# A nanobody interface on a class I SAM-dependent methyltransferase

The target was a class I SAM-dependent methyltransferase, possibly a single domain of the full protein. Its binding site spanned several helices, a strand and neighbouring loops, and offered aromatic surfaces bordered by charged side chains. The binder was a 126-residue nanobody (VHH), numbered sequentially rather than by an antibody scheme.

Target sequence: MAFTESDVYNNEAFFKQYMKRRYRENSPNESIEKPAFFQLIGDVKGKKILDLGCGDAKFGEELLEKDCHSYTGIEGSELMYENAKKQLENQNGTVHFLNLKDYTYPPATFDLVTSRLALHYIEHLDTIFQNVFQTLKTNGTFTFSVQHPVITSSFESLQTSDKRTSWLVDDYFKLGKRVEPWIDQEVIKYHRTTEEYFTLLQQAGFTITSLKEATPNPAYFQNEEEYKRRLRIPLFLLFSCTK

Starting nanobody: QVQLVESGGGLVQAGDSLRLSCAASGRPVSDGAIGWFRQALGKEREFVAVIIGDGGITYYTDSVKGRFTISRDNAKNTVYLQMNSLKPEDTAVYYCARLLLYIGDSYPNPSFYGYWGQGTQVTVSS

In silico complex, binder last:
């Protein structure tokens, strides 16, 4: 396709929708995933942190406010990267516009590696896990969250209303590429079973210390009916691991 | 306003060198990603080279490896494409653009770029 000025604007609109879907505000990410994630990582005071797929680095700012030693974020969206630079201005935080595969992982450097809702976009997760293992200090921890394998198994349920009470699980043991439909675009994600995530972590050398499905906590909901609806479908899978 | 403007094109003979410039405004070149593409008459726009991130990681299409060098000058907010040992098949309109989404192997795919410049013609006669 030849490029015109209108093509440029259309591509920008697509990328804005992509990032909006990935980094939705006032979503289960805030009420369900984030509390569970913070519980798993615990006290970050004094820790050197690497954050894979950091988005606009709002999470990184919270970690710096909790007195982590330093924060390094990796982000592949130019829009989110620019927002992250502004977010971390005048703080001991840096962000790089890179694919996770291109980051040079320094050996035995970080106390904690985090990744929130980013790794289900990665085709070759085994390589990323190997890099994380090498960049962690001895006794360092790796904590990440992904969209739950129940959700990534099939996206056909997205063609119904926004207030779903059930989810169609299909092709669960067929690992690999899935296409998530958007309004007028498609997003590629990579479906893995819970077992596949576990196996890849063990093969990289990790000791898995926790697996969470982020059971909703009523304290984070203002609406009891929404809380009850969120008990019906698991949205997130979280792991915590040590080197 | 985010803009890219190409310059430095021209008519040269096979074996000559040429340096293209991509002058950026609105956003720095120092930590983003800017790539060069080219489009020969009657053909689709093809990837040439890209420079990515604050570390300046570079990628090239195979047909230009060893002959072309992408670089940047952060003080001038400009990305360069140094083209050596030019061949008639290098004849094209050369465009620069910003890589907006770097996922998987997205950098050779023009669909993941935006803020395209207007292009500069390079013609290599035999």
């Amino acid at each position: 396709m030849a490029f015109t000025e209108s093509d440029v604007y259309n591509n920008e609109a697509f990328f804005k929708q992509y990032m909006k879907r990935r980094y939705r505000e006032n979503s289960p990410n805030e009420s369900i995933e984030k509390p569970a994630f913070f519980q798993l990582i615990g006290d970050v005071k004094g820790k050197k942190i690497l954050d894979l797929g950091c988005g606009d680095a709002k999470f990184g700012e919270e970690l710096l406010e909790k007195d982590c030693h330093s924060y390094t974020g990796i982000e592949g969206s130019e829009l989110m990267y620019e927002n992250a630079k502004k977010q971390l201005e005048n703080q001991n935080g840096t962000v790089h516009f890179l694919n996770l595969k291109d980051y040079t992982y320094p050996p035995a450097t970080f106390d904690l590696v985090t990744s929130r809702l980013a790794l289900h976009y990665i085709e070759h997760l085994d390589t990323i896990f190997q890099n994380v293992f090498q960049t962690l200090k001895t006794n360092g921890t790796f904590t990440f969250s992904v969209q739950h394998p129940v959700i990534t198994s099939s996206f056909e349920s997205l063609q119904t209303s926004d207030k779903r009470t059930s989810w169609l699980v299909d092709d669960y043991f067929k690992l690999g590429k899935r296409v998530e439909p958007w309004i007028d675009q498609e997003v590629i994600k990579y479906h893995r079973t819970t077992e596949e995530y576990f196996t890849l972590l063990q093969q990289a050398g990790f000791t898995i210390t926790s697996l969470k499905e982020a059971t909703p906590n009523p304290a984070y909901f203002q609406n009891e009916e929404e809380y009850k609806r969120r008990l019906r479908i698991p949205l997130f899978l979280l792991f915590s691991c040590t080197k | 306003q985010v803009q890219l403007v190409e310059s430095g094109g021209g008519l040269v003979q096979a074996g000559d060198s040429l340096r293209l410039s991509c002058a950026a405004s609105g956003r720095p070149v120092s930590d983003g990603a800017i790539g060069w593409f080219r489009q020969a008459l009657g053909k689709e726009r093809e990837f040439v080279a890209v420079i990515i991130g604050d570390g300046g990681i570079t990628y090239y299409t195979d047909s230009v490896k060893g002959r072309f060098t992408i670089s940047r000058d952060n003080a001038k907010n400009t990305v360069y494409l140094q083209m050596n040992s030019l061949k008639p098949e290098d004849t094209a309109v050369y465009y620069c653009a910003r890589l907006l989404l770097y996922i998987g192997d997205s950098y050779p795919n023009p669909s993941f770029y935006g803020y395209w410049g207007q292009g500069t013609q390079v013609t290599v006669s035999s």

All structures and binding effects described here were computed, and none was measured. At each step, a script made replacements in the template, the best design so far, and the variant was compared with that template.

## Charged contacts and the middle of CDR3

Step 1 was I57K/D105N/G114E. Binder I57 had rested against target D102, D105 had formed a salt bridge with target K101, and G114 had no stable partner. Introducing these replacements sharply lowered the predicted affinity, and no reliable complex emerged. Asparagine lacks aspartate's charge, so losing the salt bridge may have contributed.

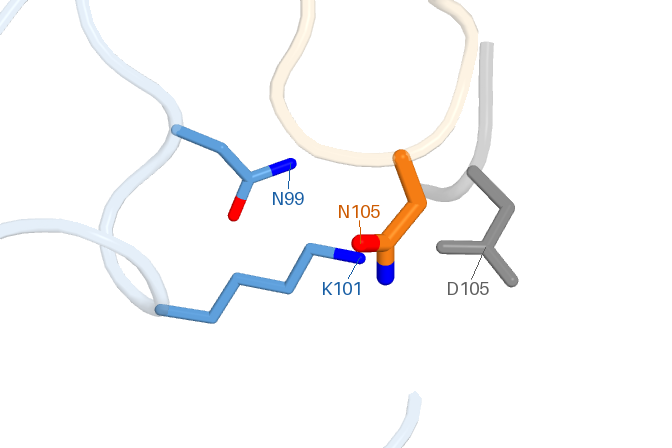
D105N (old side chain gray, new orange) overlaid on the template's pose, with target N99 and K101 in blue. The close-ups each come from a single predicted structure, whose polar contacts are dashed; the description keeps to bonds found in a majority of the models.

Step 2 was L99M/L100W/Y113S. Binder L100 had lain against target F15 and shared a backbone hydrogen bond with target E78. L99 had grazed target E78 and F97, and Y113 target N11 and F15. Modelled binding deteriorated severely, leaving the pose unresolved. Tryptophan may have fitted poorly where leucine had sat.

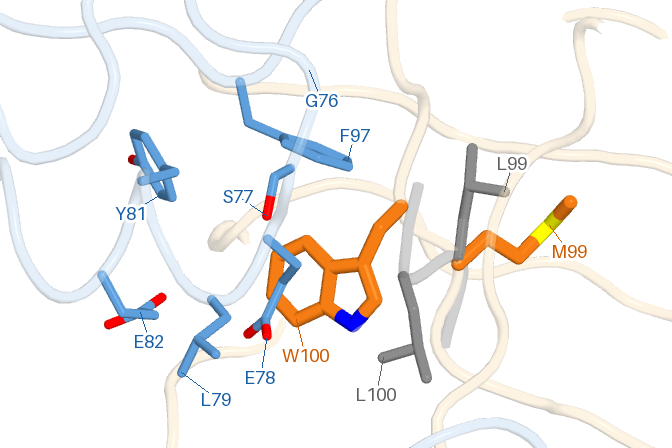
L100W and L99M overlaid on the template's pose, near target E78, Y81 and F97.

Step 3, I57K/I103F/D105Y, altered the binder's contacts with target D102 and K101, along with I103, which had brushed target Y18 and N99. The combination was predicted to impair binding greatly and gave no dependable pose. As in step 1, either the lysine at 57 or the lost charge at 105 could have been responsible.

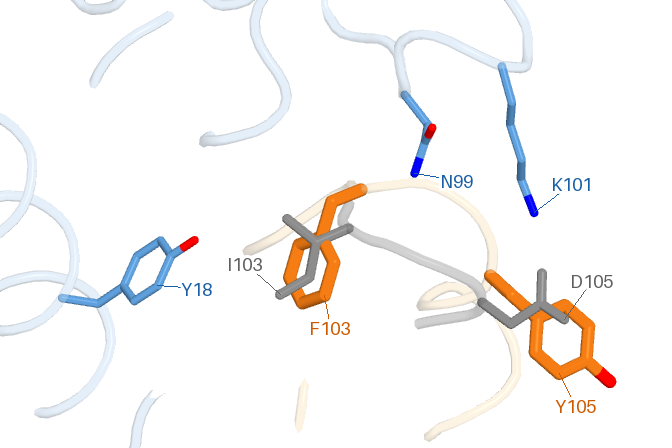
I103F and D105Y overlaid on the template's pose, near target Y18, N99 and K101.

Step 4 was R27E/L100T/G104E. Binder R27 had formed a salt bridge with target E78, L100 had met target F15 and E78, and the G104 backbone had hydrogen-bonded to target N99. The variant was a much worse predicted binder than the template and could not be placed reliably. Glutamate at 27 plausibly turned attraction to E78 into repulsion.

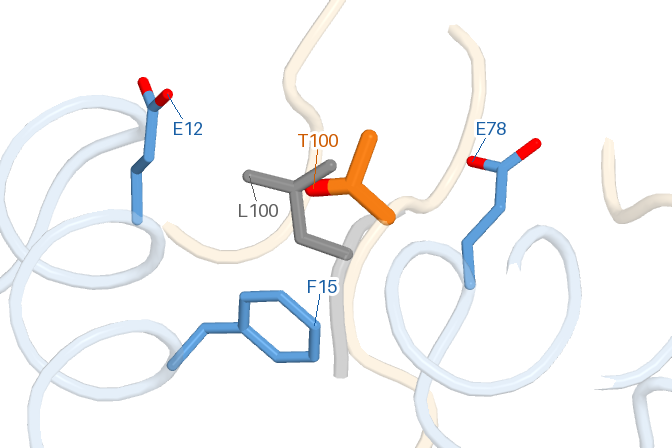
L100T with target E12, F15 and E78.

## CDR1 and the CDR3 loop

Step 5 was D31S/I103K/G114D. Binder D31 had hydrogen-bonded to target Y81 and paired with target K85, while sitting near the like charge of target E82. I103 had made only light contacts, and G114 no lasting ones. Computed affinity decreased steeply, and with no trustworthy pose, the cause remained unclear.

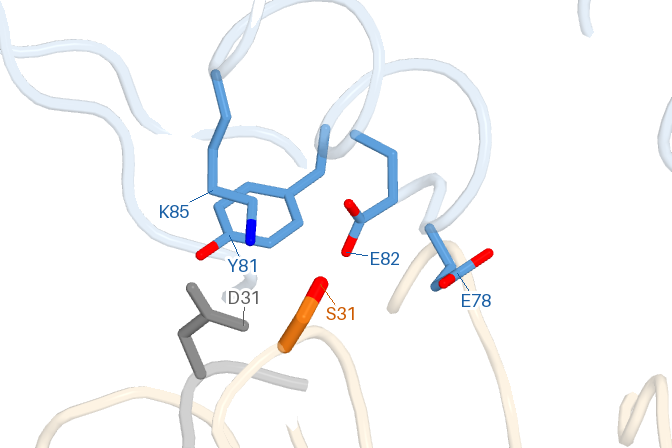
D31S overlaid on the template's pose, near target Y81, E82 and K85.

Step 6 was D31G/A33G/G104H. Binder D31 had engaged target Y81 and K85, A33 had rested on target F97, and the G104 backbone had bonded to target N99. The modelled complex was tighter, and this variant became the template.

Binder H104 kept the N99 bond, added a hydrogen bond to the backbone of target Y121, and lay against target Y190. G31 bonded to target Y81 through its backbone, while G33 only skimmed target F97. Binder Y102 gained contact with F97, and binder Y115 lost its hydrogen bond to target E12. Histidine's ring, both polar and aromatic, probably suited this patch, and removing D31 may have eased repulsion from target E82, but neither effect was isolated.

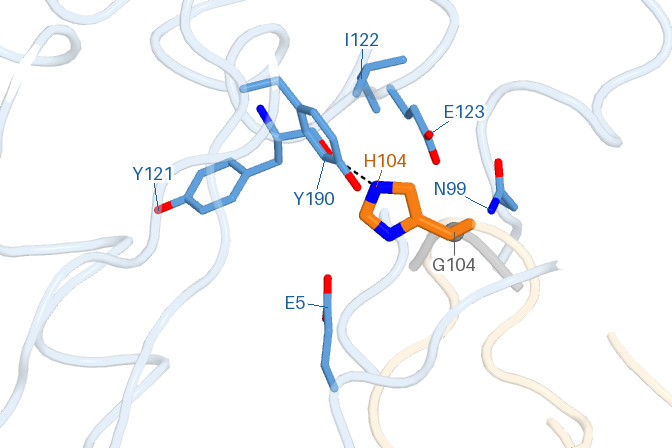
G104H with target N99, Y121 and Y190.

Step 7 was L100V/H104G/F112L. Binder L100 had contacted target F15 and E78, H104 had engaged target N99, Y121 and Y190, and F112 had lightly touched F15. These replacements greatly reduced the predicted affinity. V100 kept the backbone bond to E78 but lost F15, which L112 now contacted. G104 retained only the N99 bond. Binder R98 gained contact with E78, while G31 lost its bond to target Y81. The shorter side chains at 100 and 104 probably gave up useful packing.

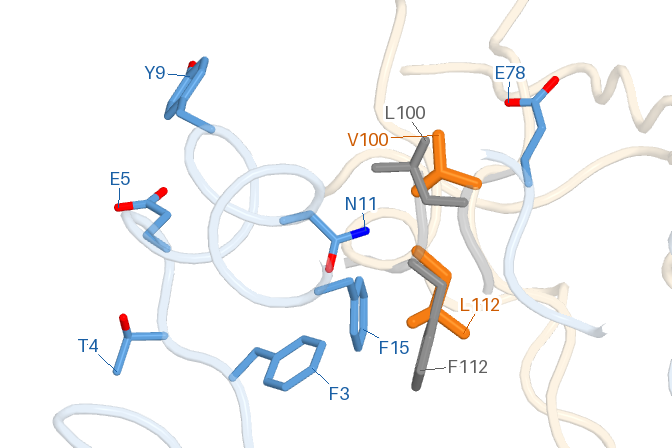
L100V and F112L with target N11, F15 and E78.

Step 8 was Y59E/Y102H/D105S. Binder Y59 and Y102 had both hydrogen-bonded to target D102, and D105 had paired with target K101. Y102 had also lain along target F97, L98 and N99 and bonded backbone to backbone with target G76. Predicted binding deteriorated drastically, and no credible pose was found. The variant may have suffered from placing an acid near D102, shrinking a well-connected ring or losing the salt bridge.

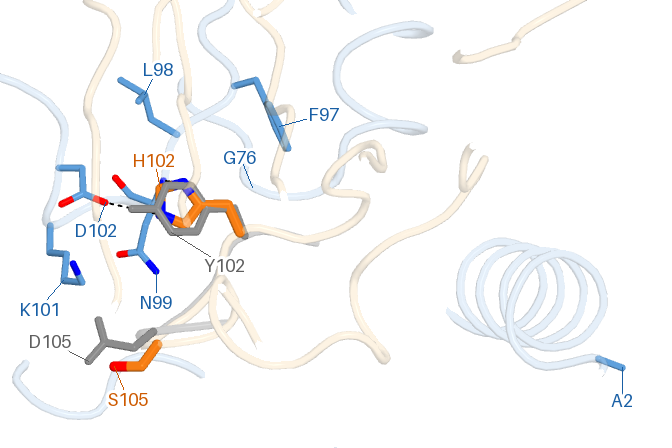
Y102H and D105S with target G76, N99, K101 and D102.

## The hydrophobic stretch of CDR3

Step 9 was L99I/L100H/I103N. Binder L99 had rested on target F97, L100 had met target F15 and E78, and I103 had grazed target N99. The replacements were expected to impair binding badly, and the complex was poorly defined. A polar histidine may have been an inferior partner for F15.

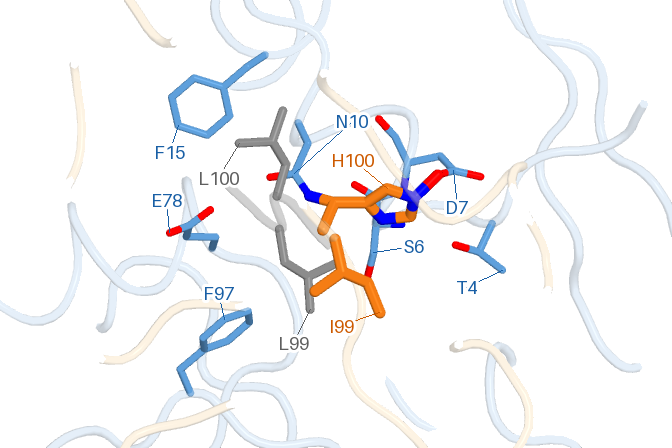
L100H and L99I with target F15, E78 and F97.

Step 10, L100D/I103L/N109F, again changed binder positions 100 and 103, together with N109, which had no consistent partner. The variant was a far weaker predicted binder, without a settled pose. Aspartate at 100 would have put a negative charge beside target F15 and E78, probably suiting neither the ring nor the acid.

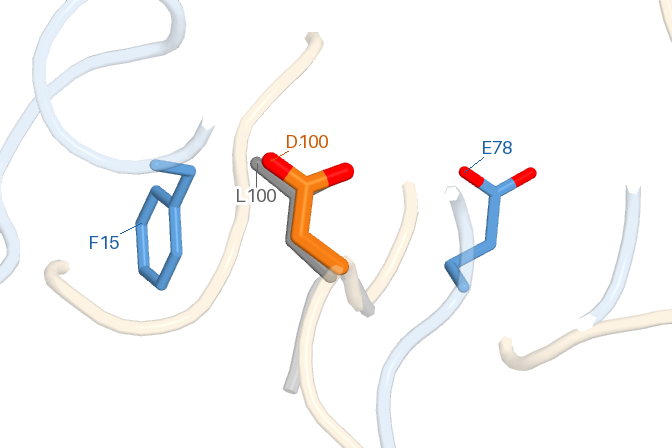
L100D overlaid on the template's pose, near target F15 and E78.

Step 11 was L101Y/I103P/G114L. Binder L101 had nestled against target F15, Y18 and S77, whereas I103 had only brushed target N99 and G114 had been free. Computed affinity fell far below the template's, and the pose was uncertain. Tyrosine may have crowded the space at 101, or proline may have distorted the loop.

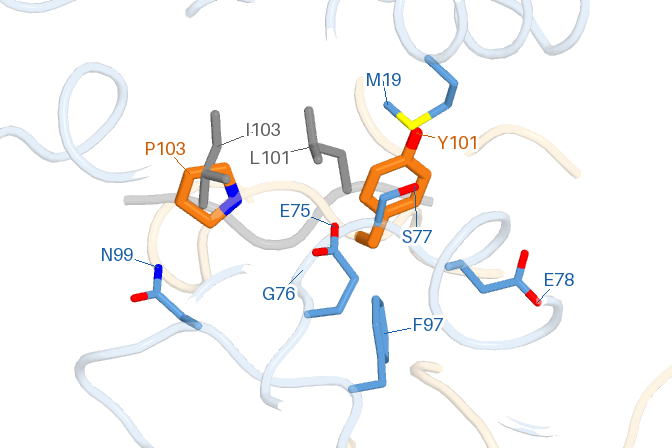
L101Y and I103P overlaid on the template's pose, near target M19, S77 and N99.

Step 12 was L99V/I103L/S111T. Binder L99 had lain against target F97, while I103 and S111 had skimmed target N99 and F15, respectively. The complex was predicted to be much looser. V99 still met F97, L103 reached target Y121, and T111 grazed target E5, N11, F15 and Q185. Binder Y102 lost its packing against target D102, but these modest changes did not explain so large a decline.

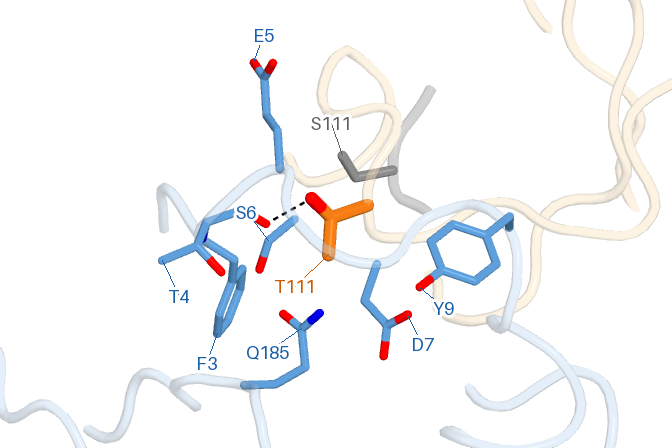
S111T with target E5, Y9 and Q185.

## The margins of the interface

Step 13 was G32Y/H104V/N109H. Binder G32 had lightly touched target Y81 and F97, H104 had engaged target N99, Y121 and Y190, and N109 had been unpartnered. Introducing the three lowered modelled affinity sharply and left no reliable pose. Valine cannot reproduce histidine's side-chain hydrogen bond, and tyrosine may have been too bulky at 32.

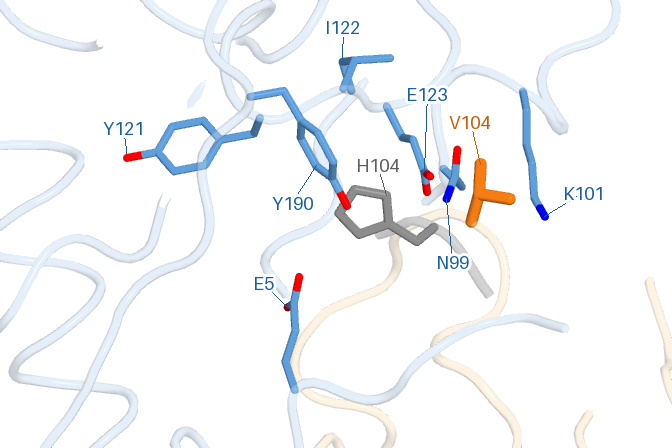
H104V overlaid on the template's pose, near target N99, Y121 and Y190.

Step 14, G31D/H104G/N109G, restored two starting residues and changed the unpartnered N109. Binder G31 had bonded to target Y81, and H104 had reached target Y121 and Y190. Predicted binding deteriorated greatly. D31 regained its salt bridge with target K85 but again lay near target E82, while G104 kept only its bond to target N99. The salt bridge apparently could not offset the accompanying losses.

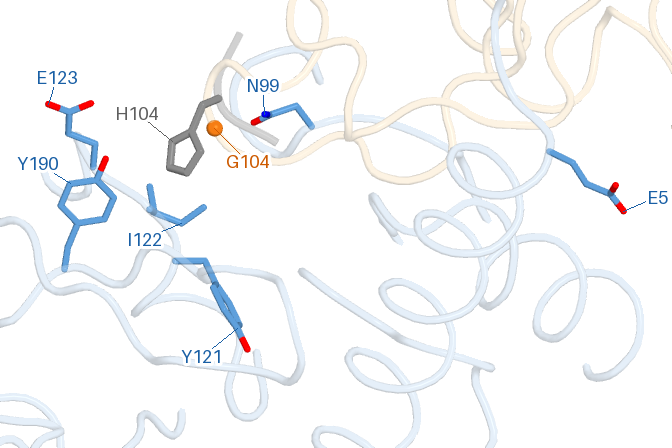
H104G with target N99, Y121 and Y190.

Step 15 was G55Q/Y107D/P108L, at binder positions that had made no persistent contact with the target. The replacements were predicted to improve binding, and the variant became the template.

Q55 only brushed target T104, and D107 and L108 found no stable partners, but the pose shifted. The backbones of binder I103 and S111 gained hydrogen bonds to target N99 and N11, respectively. Binder H104 lost its N99 bond, and Y102 its packing against target F97 and L98. The benefit was probably indirect, perhaps because replacing a rigid proline let CDR3 settle differently, though no replacement was tested alone.

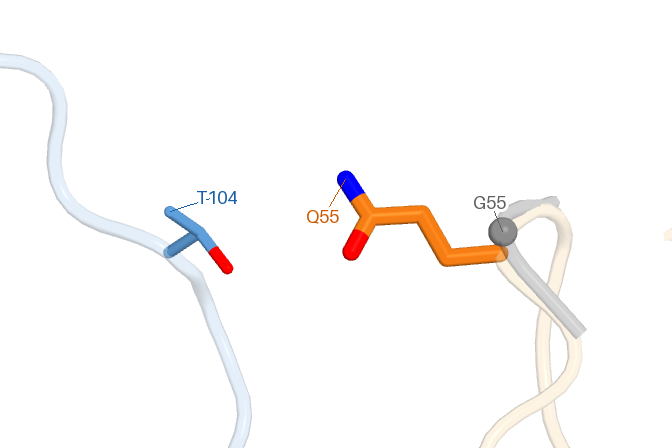
G55Q with target T104.

Step 16 was R27H/I57R/L100Y. Binder R27 had paired with target E78 and touched target E82, I57 had rested against target D102, and L100 had met target F15 and E78. The variant was a much poorer predicted binder, with no convincing pose. A largely neutral histidine probably forfeited the salt bridge, and tyrosine may have fitted poorly at 100.

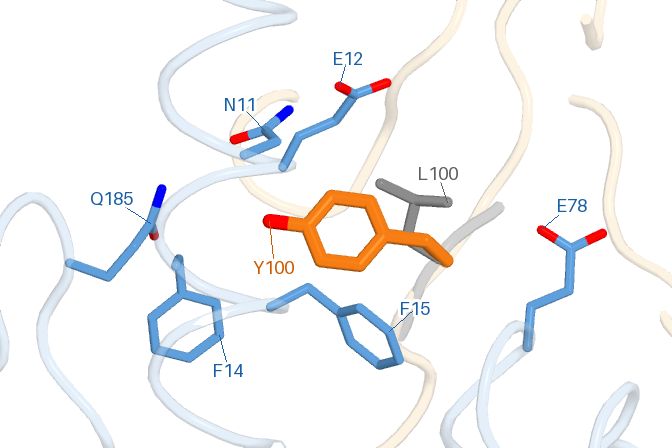
L100Y with target E12, F15 and E78.

## What this target wants from a binder

The best design came from step 15 and carried D31G/A33G/G55Q/G104H/Y107D/P108L. It was predicted to bind far better than the starting nanobody, although its interface was modelled with only moderate confidence.

Final nanobody: QVQLVESGGGLVQAGDSLRLSCAASGRPVSGGGIGWFRQALGKEREFVAVIIGDQGITYYTDSVKGRFTISRDNAKNTVYLQMNSLKPEDTAVYYCARLLLYIHDSDLNPSFYGYWGQGTQVTVSS

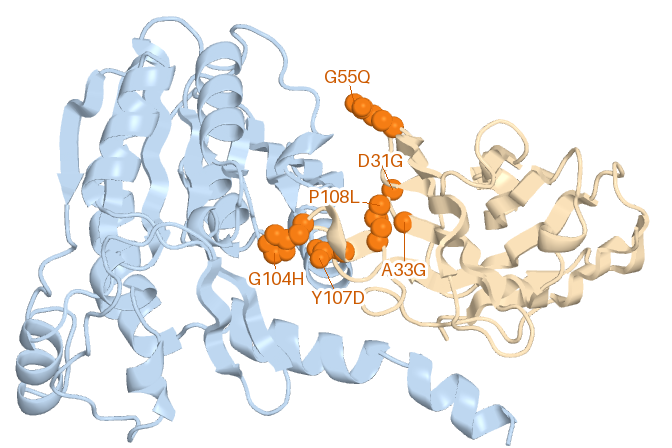
The final complex, with the target pale blue, the binder pale orange, and side chains differing from the start as orange spheres.

Because replacements always came in groups, preferences at single positions remained inferences. The predictions favored a hydrophobic CDR3 core, with binder L99 against target F97 and binder L100 and L101 against target F15. Every variant that replaced L100 fared much worse, whether the newcomer was smaller, aromatic, polar or acidic. Backbone hydrogen bonds to target E78, G76, N99 and N11 accompanied this core.

Around it, the predictions favored complementary polar groups: binder R27 and R98 opposite target E78, binder D105 opposite target K101, and binder Y59 and Y102 hydrogen-bonding to target D102. Histidine at 104 bonded to the backbone of target Y121 and finally lay against target I188. Glycines at 31 and 33 belonged to the favored combination, and changes at non-contacting loop positions also appeared able to help.

The predictions argued against acids facing target E78 or D102, basic residues at binder position 57, loss of the charge at 105, and changes to the CDR3 leucines or I103, even conservative ones.